The target is a GAD-related domain-containing protein from Microbacteriaceae: MIEIPDFVPAGPVEPEVIDEYRDRVPAELIEYWEHYGYGTFASGFVRFINPREYEQAIGGCIGKVTGAGIAVPIMTTGFADLIAWEGDDGLAAVIFREHRIRGLGPTLNTFMNLAIQAGPKHLSRVLAYDLFPAGVEPLGQPELEESLVFTPFPAAGGPGTVESLRKRTTIGAIQVADYLLGPVLH

The starting binder is a nanobody, numbered sequentially along its chain: DVQLVESGGGLVQAGGSLRVSCAASGRTFIVITMGWFRQAPGKEREFVAAINLSDGSTYYADSVKGRFTISRDSAKNTVYLQMNSLKPEDTAVYYCAASVFFNPRLVRRESYYFYWGQGTQVTVSS

Predicted complex (target, then binder):
């Protein structure tokens, strides 16, 4: 586990959630949950979220990502991307706004090291982080349950510009993307 | 996509009543929750009322509870806000809003609603 210098806590992870997900998520995530809880980091761009809440609400919005089926949602981004644990296949970003999947490396530790040590440069390259601070200026920092959402979605022909960002609930944004574009497939 | 159009705003005396309407068109089958927000001059937009179109459950801001009633006509994709016992502080632009899911914890948040109308002015004179 590496130190998260700008973590903003949003509450402890419930013991029953830890027990339910212990064997379904990376072991390193349990250490982060016990030390930090739910919350935001990387200038609010990356979020530790409740996997039970997300599986219940948006599990059907992800098609077959890799052979064995749907992955466990463990983090989100401030653009309503879902970061999912795929077991032996590692981490992947489900980028609903672009209707595609991007691999994020073999382990949670690889992702965390890149996201914190390389920081904005890495996140900008893989998840378009460089647009996020500019969106925060007029719209305010989104809370744990909120994201800045390109409207219309780029995958639906939207411009993908800072001016097109709107503050929305993350789960709602994923569900709207699913209604408009269908599930994200591999 | 989904378009929302409000109507029925106007000028009314304090103590009076007014009904505003919101007509949804386009891909209305995806709309699960509809609500009303209002914005008075110089103030932030605030929640007024919401309705779950599936089961008819209703939600109200404390400031309007007992005076305002939200209702639906699913055959026409129209939602109504009946406003009774109106006060000068109810003066605002009233906005219709819609969301594609239902969560009672989130229905009062602006960020919960993905589709918005242009607004209709309601003015309550003393």
């Amino acid at each position: 586990m590496i130190e998260i210098p700008d973590f903003v806590p949003a509450g402890p992870v419930e013991p029953e959630v830890i027990d339910e997900y212990r064997d379904r998520v990376p072991a390193e995530l349990i250490e982060y949950w016990e030390h930090y809880g739910y919350g935001t980091f990387a200038s609010g761009f990356v979020r530790f979220i409740n996997p039970r809440e997300y599986e219940q609400a948006i599990g059907g919005c992800i098609g077959k990502v890799t052979g064995a089926g749907i992955a466990v949602p463990i983090m989100t981004t401030g653009f309503a991307d879902l970061i999912a644990w795929e077991g032996d296949d590692g981490l992947a970003a489900v980028i609903f706004r672009e209707h595609r999947i991007r691999g994020l490396g073999p382990t949670l530790n690889t992702f965390m090291n890149l996201a914190i040590q390389a920081g904005p440069k890495h996140l900008s390259r893989v998840l378009a982080y460089d647009l996020f601070p500019a969106g925060v200026e007029p719209l305010g920092q989104p809370e744990l349950e909120e994201s800045l959402v390109f409207t219309p979605f780029p995958a639906a022909g939207g411009p993908g510009t800072v001016e097109s960002l709107r503050k929305r609930t993350t789960i709602g944004a994923i569900q709207v993307a699913d209604y408009l574009l269908g599930p994200v497939l591999h | 996509d989904v378009q929302l159009v409000e109507s029925g705003g106007g000028l009314v005396q304090a103590g009076g009543s007014l009904r505003v309407s919101c007509a949804a068109s386009g891909r209305t089958f995806i709309v699960i929750t509809m609500g009303w927000f209002r914005q008075a001059p110089g103030k932030e937009r605030e929640f007024v009322a919401a309705i779950n179109l599936s089961d008819g459950s209703t939600y109200y801001a404390d400031s309007v509870k007992g005076r305002f009633t939200i209702s639906r006509d699913s055959a026409k994709n129209t939602v109504y806000l009946q406003m009774n016992s109106l006060k000068p502080e109810d003066t605002a632009v009233y906005y219709c809003a819609a969301s594609v899911f239902f969560n009672p914890r989130l229905v009062r948040r602006e960020s919960y609603y993905f589709y918005w109308g242009q607004g209709t002015q309601v003015t309550v004179s003393s």

All structures and binding effects described here are computed, not measured.

## Val100→Phe

Val100, in the binder's CDR3 loop, rests against Val176 and Tyr179 on a target helix. What happens when Val100→Phe puts a larger hydrophobic group there?

The mutant is strongly disfavored by the calculation, and the starting design remains the running best. No reliable bound arrangement emerges, so the new contacts are unknown. Valine may already fill the available space, leaving too little for a ring.

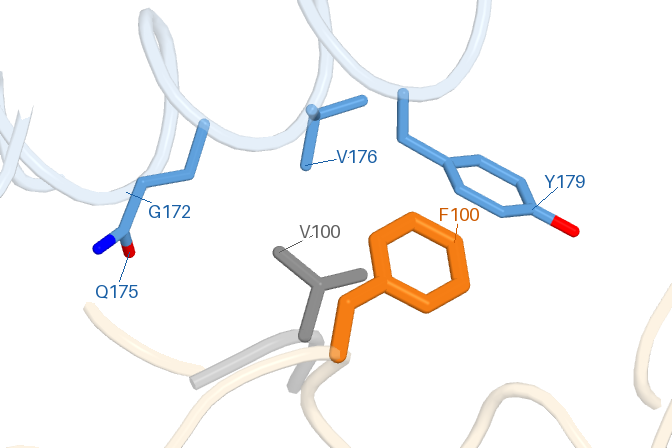
Val100→Phe beside target Gly172, Gln175, Val176 and Tyr179, with the old side chain gray, the new one orange and target residues blue. Each close-up shows one of several predicted models, with close polar atoms joined by dashes; some don't hold up in repeat predictions, and the text doesn't count them.

## Phe101→Tyr + Leu106→Tyr

In CDR3, Phe101 lies against target Gly172 and Gln175, while Leu106 only grazes target Thr169. How does the binder fare with Phe101→Tyr + Leu106→Tyr?

The pair is predicted to improve binding, and both edits are carried forward. Tyr101 keeps the old contacts, reaches target Ile171 and hydrogen-bonds to Thr169. Tyr106 hydrogen-bonds to target Glu53 and leans on Glu145. Tyrosine's combination of ring and hydroxyl plausibly suits these partly polar surfaces, though neither edit can be credited alone.

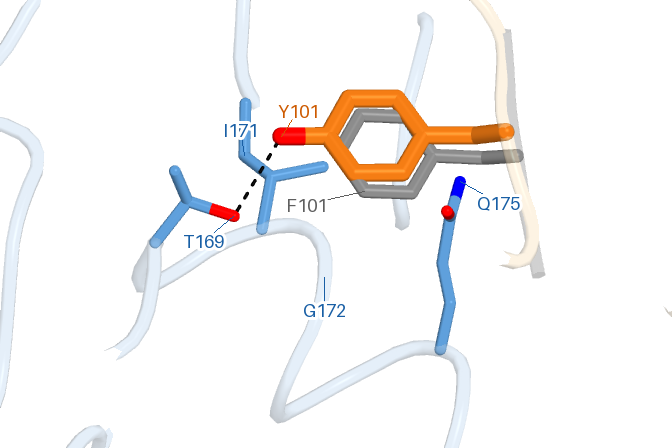
Phe101→Tyr with target Thr169, Ile171, Gly172 and Gln175.

## Tyr113→His

Binder Tyr113, also in CDR3, forms a backbone hydrogen bond with target Arg168. Does the smaller, more polar ring of Tyr113→His make a difference?

The edit is predicted to impair binding and is dropped. His113 hardly reaches Arg168, and binder Tyr106 loses its hydrogen bond to target Glu53. This suggests that a side chain can help position the loop even when the backbone makes the contact.

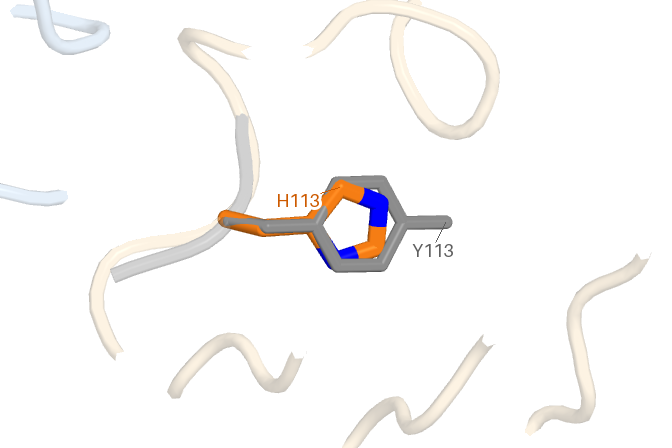
Tyr113→His, with no target residue near enough to be drawn.

## Tyr101→Thr

Binder Tyr101 hydrogen-bonds to target Thr169 and covers Ile171, Gly172 and Gln175. What follows from Tyr101→Thr, which keeps a hydroxyl but removes the ring?

Predicted binding is about the same, and the running best keeps tyrosine. Thr101 merely brushes Gln175, and the bond between binder Tyr106 and target Glu53 also disappears. The contacts do not explain why these losses cost so little.

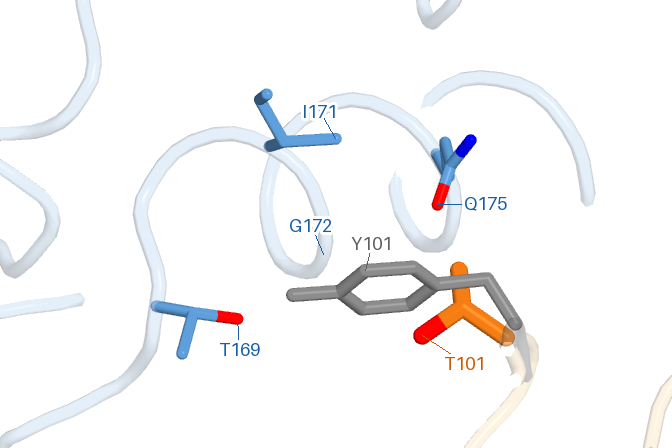
Tyr101→Thr beside target Thr169, Ile171, Gly172 and Gln175.

## Tyr106→His + Ser111→Phe

Binder Tyr106 touches target Glu53 and Glu145. Further along CDR3, Ser111 nestles against target Glu146, Lys167 and Arg168, hydrogen-bonding to Glu146 and pairing backbone to backbone with Thr169. How does this region respond to Tyr106→His + Ser111→Phe?

The calculation strongly disfavors the mutant, and neither edit is kept. The binder cannot be placed with confidence. Phenylalanine lacks serine's hydroxyl and could force the paired backbones apart, but this mutant cannot separate that effect from the histidine's.

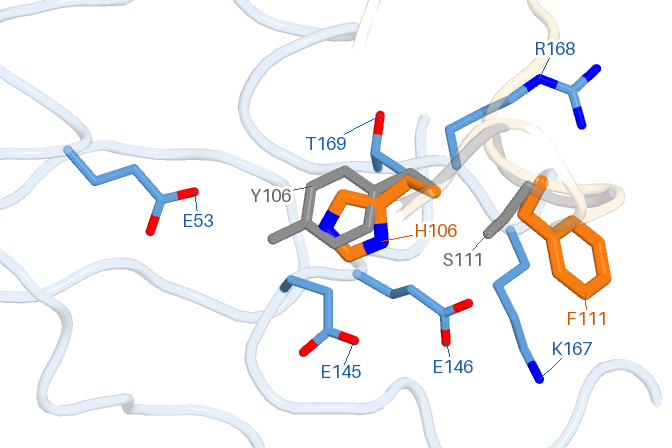
Tyr106→His + Ser111→Phe laid onto the earlier design's pose, with target Glu53, Glu145, Glu146, Lys167, Arg168 and Thr169.

## Ser111→Tyr

Binder Ser111 sits close to the target's strands, bonded to Glu146 and the backbone of Thr169. What does Ser111→Tyr do, offering a ring that still carries a hydroxyl?

It is predicted to impair binding severely, so serine stays. Again no convincing complex forms, this time with binder Tyr106 unchanged. Both aromatic replacements point to size as the likely problem: a hydroxyl at the far end of a ring cannot easily stand in for one beside the backbone.

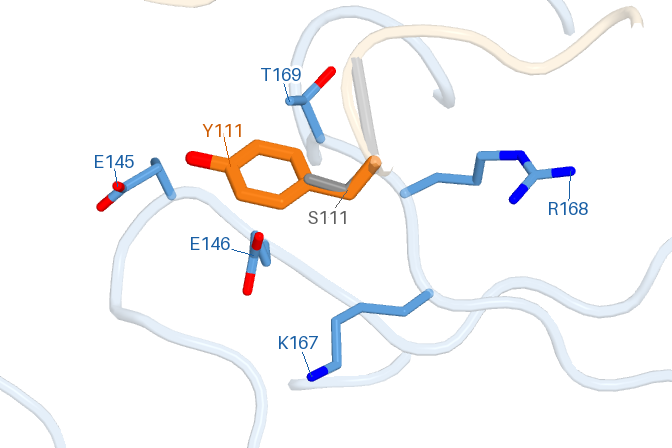
Ser111→Tyr laid onto the earlier design's pose, with target Glu145, Glu146, Lys167, Arg168 and Thr169.

## Tyr101→Ile

The ring of binder Tyr101 lies over target Ile171, Gly172 and Gln175, with a hydrogen bond to Thr169. How does the branched hydrocarbon of Tyr101→Ile compare?

This mutant is disfavored by the calculation and set aside. Ile101 retains Gly172 and Gln175 but loses Ile171 and Thr169. New contacts from binder Arg27 and Phe29 to target Tyr179 evidently do not compensate. Since threonine gives up more without a penalty, lost contacts alone cannot be the explanation.

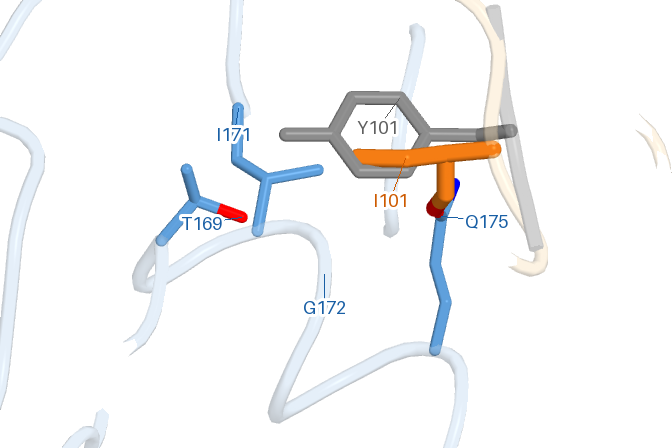
Tyr101→Ile with target Thr169, Ile171, Gly172 and Gln175.

## Tyr112→Glu

Tyr112 in CDR3 rests on target Thr169. What is the effect of trading its ring for a negative charge through Tyr112→Glu?

Predicted binding is greatly impaired, and the running best stands. The mutant has no dependable pose to inspect. Lost packing may contribute, as may repulsion, since this part of the loop lies near target Glu145 and Glu146.

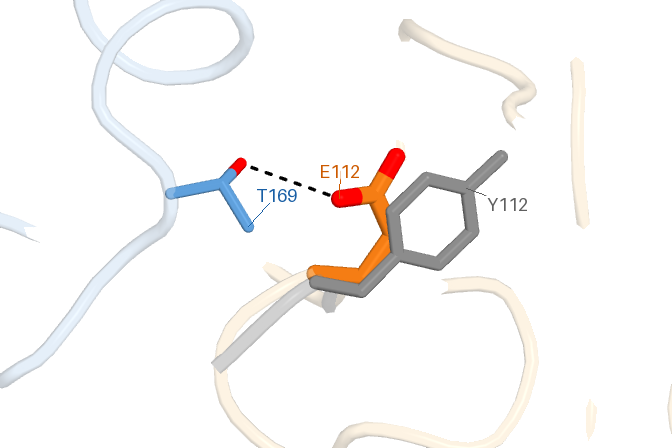
Tyr112→Glu next to target Thr169.

## Tyr106→Thr

Binder Tyr106 hydrogen-bonds to target Glu53 and lies against Glu145. Where does shortening it with Tyr106→Thr leave the design?

The calculation disfavors the edit, and it is not adopted. Thr106 makes only glancing contact with target Thr169. It is probably too short to reach either glutamate, although other mutants suggest that the Glu53 bond alone is not decisive.

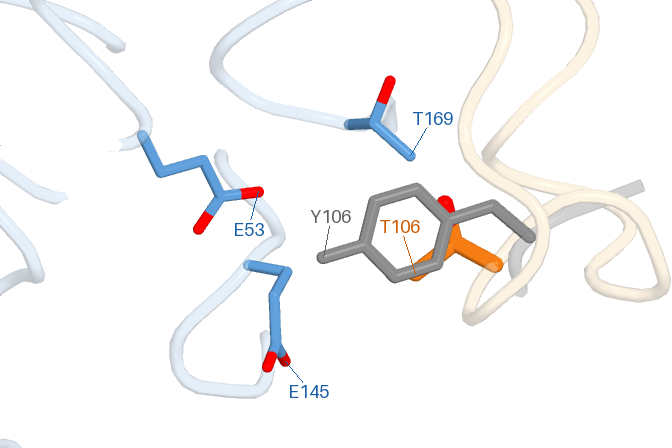
Tyr106→Thr with target Glu53, Glu145 and Thr169.

## Phe114→Tyr

Phe114 in CDR3 sits between target Arg168, on a strand, and the helix residues Gly172, Ala173 and Val176. What comes of adding a hydroxyl with Phe114→Tyr?

The mutant is favored by the calculation and becomes the running best. Tyr114 exchanges Gly172 for target Phe153 and adds a backbone hydrogen bond to Arg168. Binder Tyr115 now meets Val176, while binder Tyr106 loses its bond to target Glu53. The gain seems to come from how the ring and loop settle, as no hydrogen bond from the new hydroxyl to the target appears.

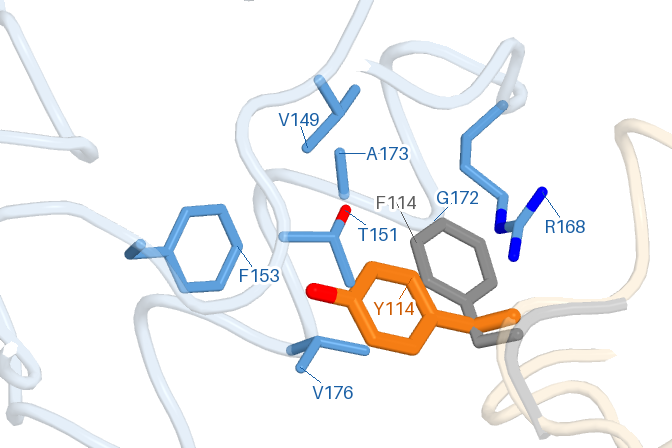
Phe114→Tyr among target residues including Phe153, Arg168, Gly172, Ala173 and Val176.

## Tyr112→Leu + Tyr114→Trp

Binder Tyr112 touches target Thr169, and binder Tyr114 contacts Phe153, Arg168, Ala173 and Val176. Does the more hydrophobic combination Tyr112→Leu + Tyr114→Trp shift the balance?

The calculation finds little difference, so both tyrosines remain. Leu112 still touches Thr169, and Trp114 adds target Val149. Elsewhere, binder Tyr106 gains a hydrogen bond to target Glu143, but binder Tyr101 loses its bond to Thr169 and binder Arg109 its salt bridge to Glu145. Gains and losses may simply cancel.

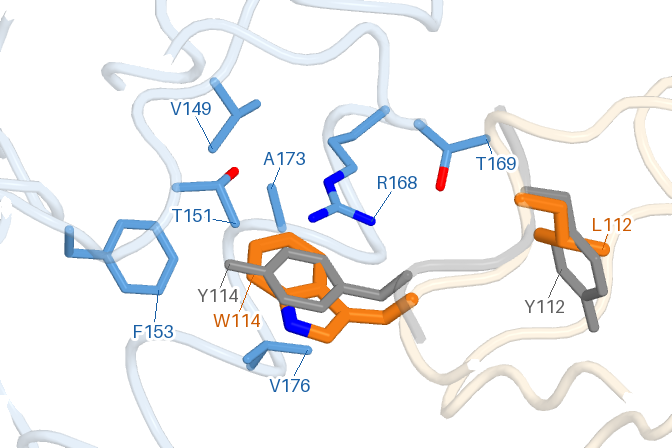
Tyr112→Leu + Tyr114→Trp with target residues including Val149, Phe153, Arg168, Thr169 and Val176.

## Thr33→Val

Thr33, in the binder's CDR1 loop, has no lasting contact with the target. Does Thr33→Val, which swaps its hydroxyl for a methyl group, matter?

It is predicted to improve binding and joins the running best. Val33 makes no consistent target contact either, so the interface does not explain the gain. Better packing within the nanobody is one possibility.

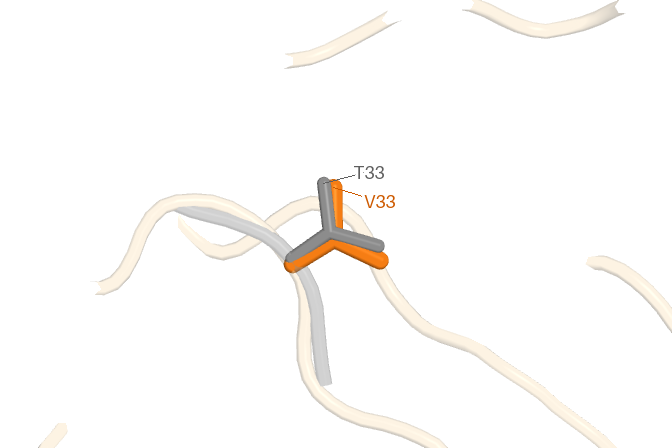
Thr33→Val, with no target residue close enough to show.

## Tyr106→Ile

In the running best, binder Tyr106 leans on target Glu145 but no longer bonds to Glu53. What does Tyr106→Ile do in this setting?

Predicted binding is essentially unchanged, and tyrosine is retained. Ile106 just skims target Thr169, much as the disfavored threonine does. Tyrosine may now have less to lose, or isoleucine may suit the loop better than threonine; the different backgrounds leave this open.

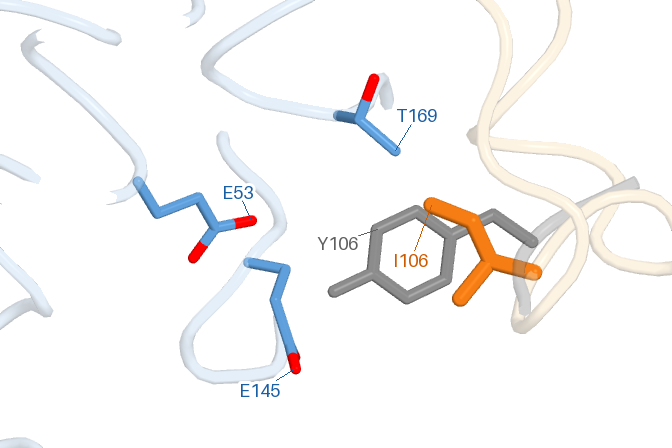
Tyr106→Ile beside target Glu53, Glu145 and Thr169.

## Arg27→Ser + Tyr101→Arg

Arg27 in CDR1 hydrogen-bonds to the backbone of target Tyr179 and touches Leu180. Binder Tyr101 contacts target Thr169, Ile171, Gly172 and Gln175. What if Arg27→Ser + Tyr101→Arg moves a positive charge between the loops?

The mutant is heavily disfavored by the calculation and discarded. Ser27 has no stable hold on the target, and Arg101 keeps only Gln175. Binder Tyr114 and Tyr115 lose packing, although binder Arg105 and Tyr106 both engage target Glu53. A looser fit along the helix is a plausible cause, and either edit could be responsible.

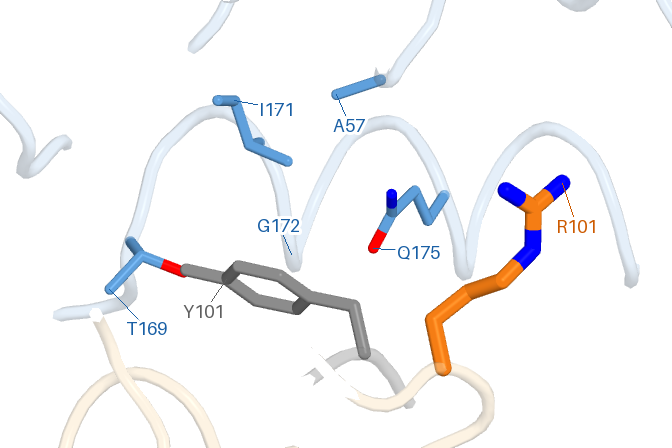
Tyr101→Arg with target Ala57, Thr169, Ile171, Gly172 and Gln175.

## Asn103→Asp

Asn103 in CDR3 makes no persistent contact with the target. How does Asn103→Asp, similar in shape but negatively charged, affect the design?

The calculation favors the edit, and it is carried forward. Asp103 lies near target Glu53, which would ordinarily repel it. However, binder Arg105 regains the salt bridge to Glu53 seen in the starting design. The aspartate may help orient that arginine, outweighing the repulsion.

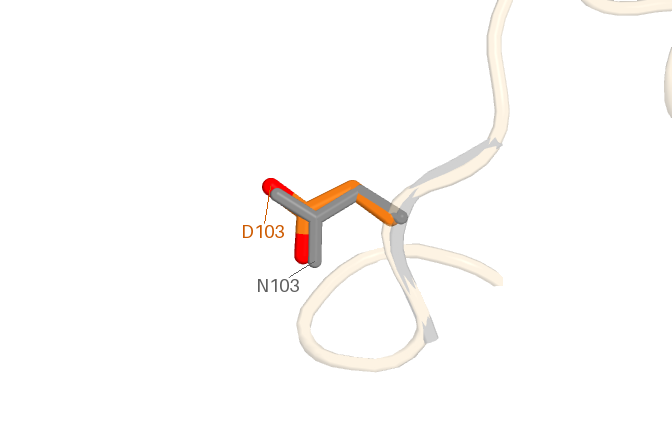
Asn103→Asp, with no target residue within drawing range.

## Tyr101→Leu

Binder Tyr101 now hydrogen-bonds to target Thr169 and rests on Ile171 and Gly172. What results when Tyr101→Leu offers this patch an aliphatic side chain?

The edit is predicted to impair binding sharply and is not kept. Leu101 touches only Ile171. With isoleucine also disfavored and threonine tolerated, a purely aliphatic group may fit this partly polar site poorly, though the contacts do not account for the size of the drop.

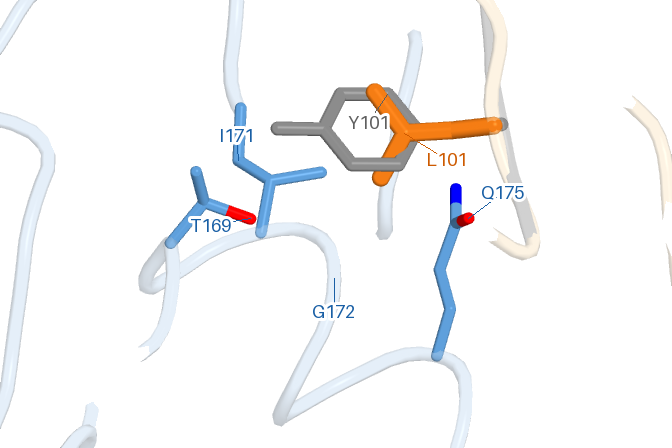
Tyr101→Leu beside target Thr169, Ile171, Gly172 and Gln175.

## What the predictions favor

The overall best design carries Thr33→Val + Phe101→Tyr + Asn103→Asp + Leu106→Tyr + Phe114→Tyr and is strongly favored over the start by the calculation: DVQLVESGGGLVQAGGSLRVSCAASGRTFIVIVMGWFRQAPGKEREFVAAINLSDGSTYYADSVKGRFTISRDSAKNTVYLQMNSLKPEDTAVYYCAASVYFDPRYVRRESYYYYWGQGTQVTVSS

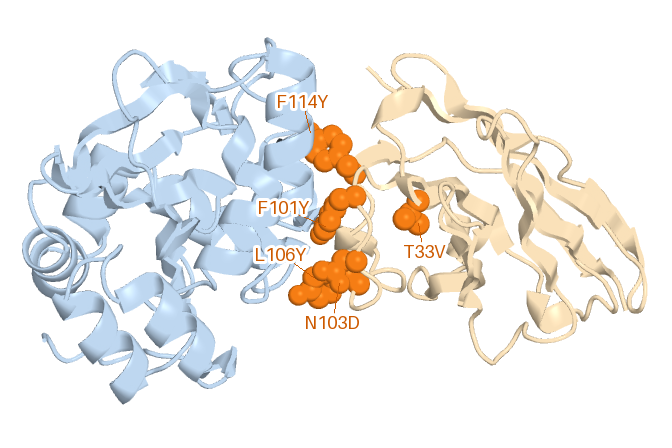
The whole final complex, with the target pale blue, the binder pale orange and side chains that differ from the start as orange spheres.

In this confidently modelled interface, CDR3 does most of the work. Against the target helix spanning Ile171 to Leu180 and the neighboring strands, the predictions favor a compact hydrophobic residue at binder position 100 and tyrosines at 101 and 114, although threonine is tolerated at 101. Binder Arg27 and Ile30 cover the helix around Tyr179 and Leu180.

Along the strands, they favor a small serine at binder position 111, an uncharged packing residue at 112 and tyrosine at 113, preserving backbone hydrogen bonds to target Arg168 and Thr169. Binder Arg105 pairs with target Glu53, and binder Arg109 with Glu145 and Glu146. The binder's Val33 and Asp103 appear to help indirectly, while position 106 accepts tyrosine or isoleucine.

The predictions argue against aromatic bulk at binder positions 100 and 111, leucine or isoleucine at 101, threonine at 106, glutamate at 112 and histidine at 113.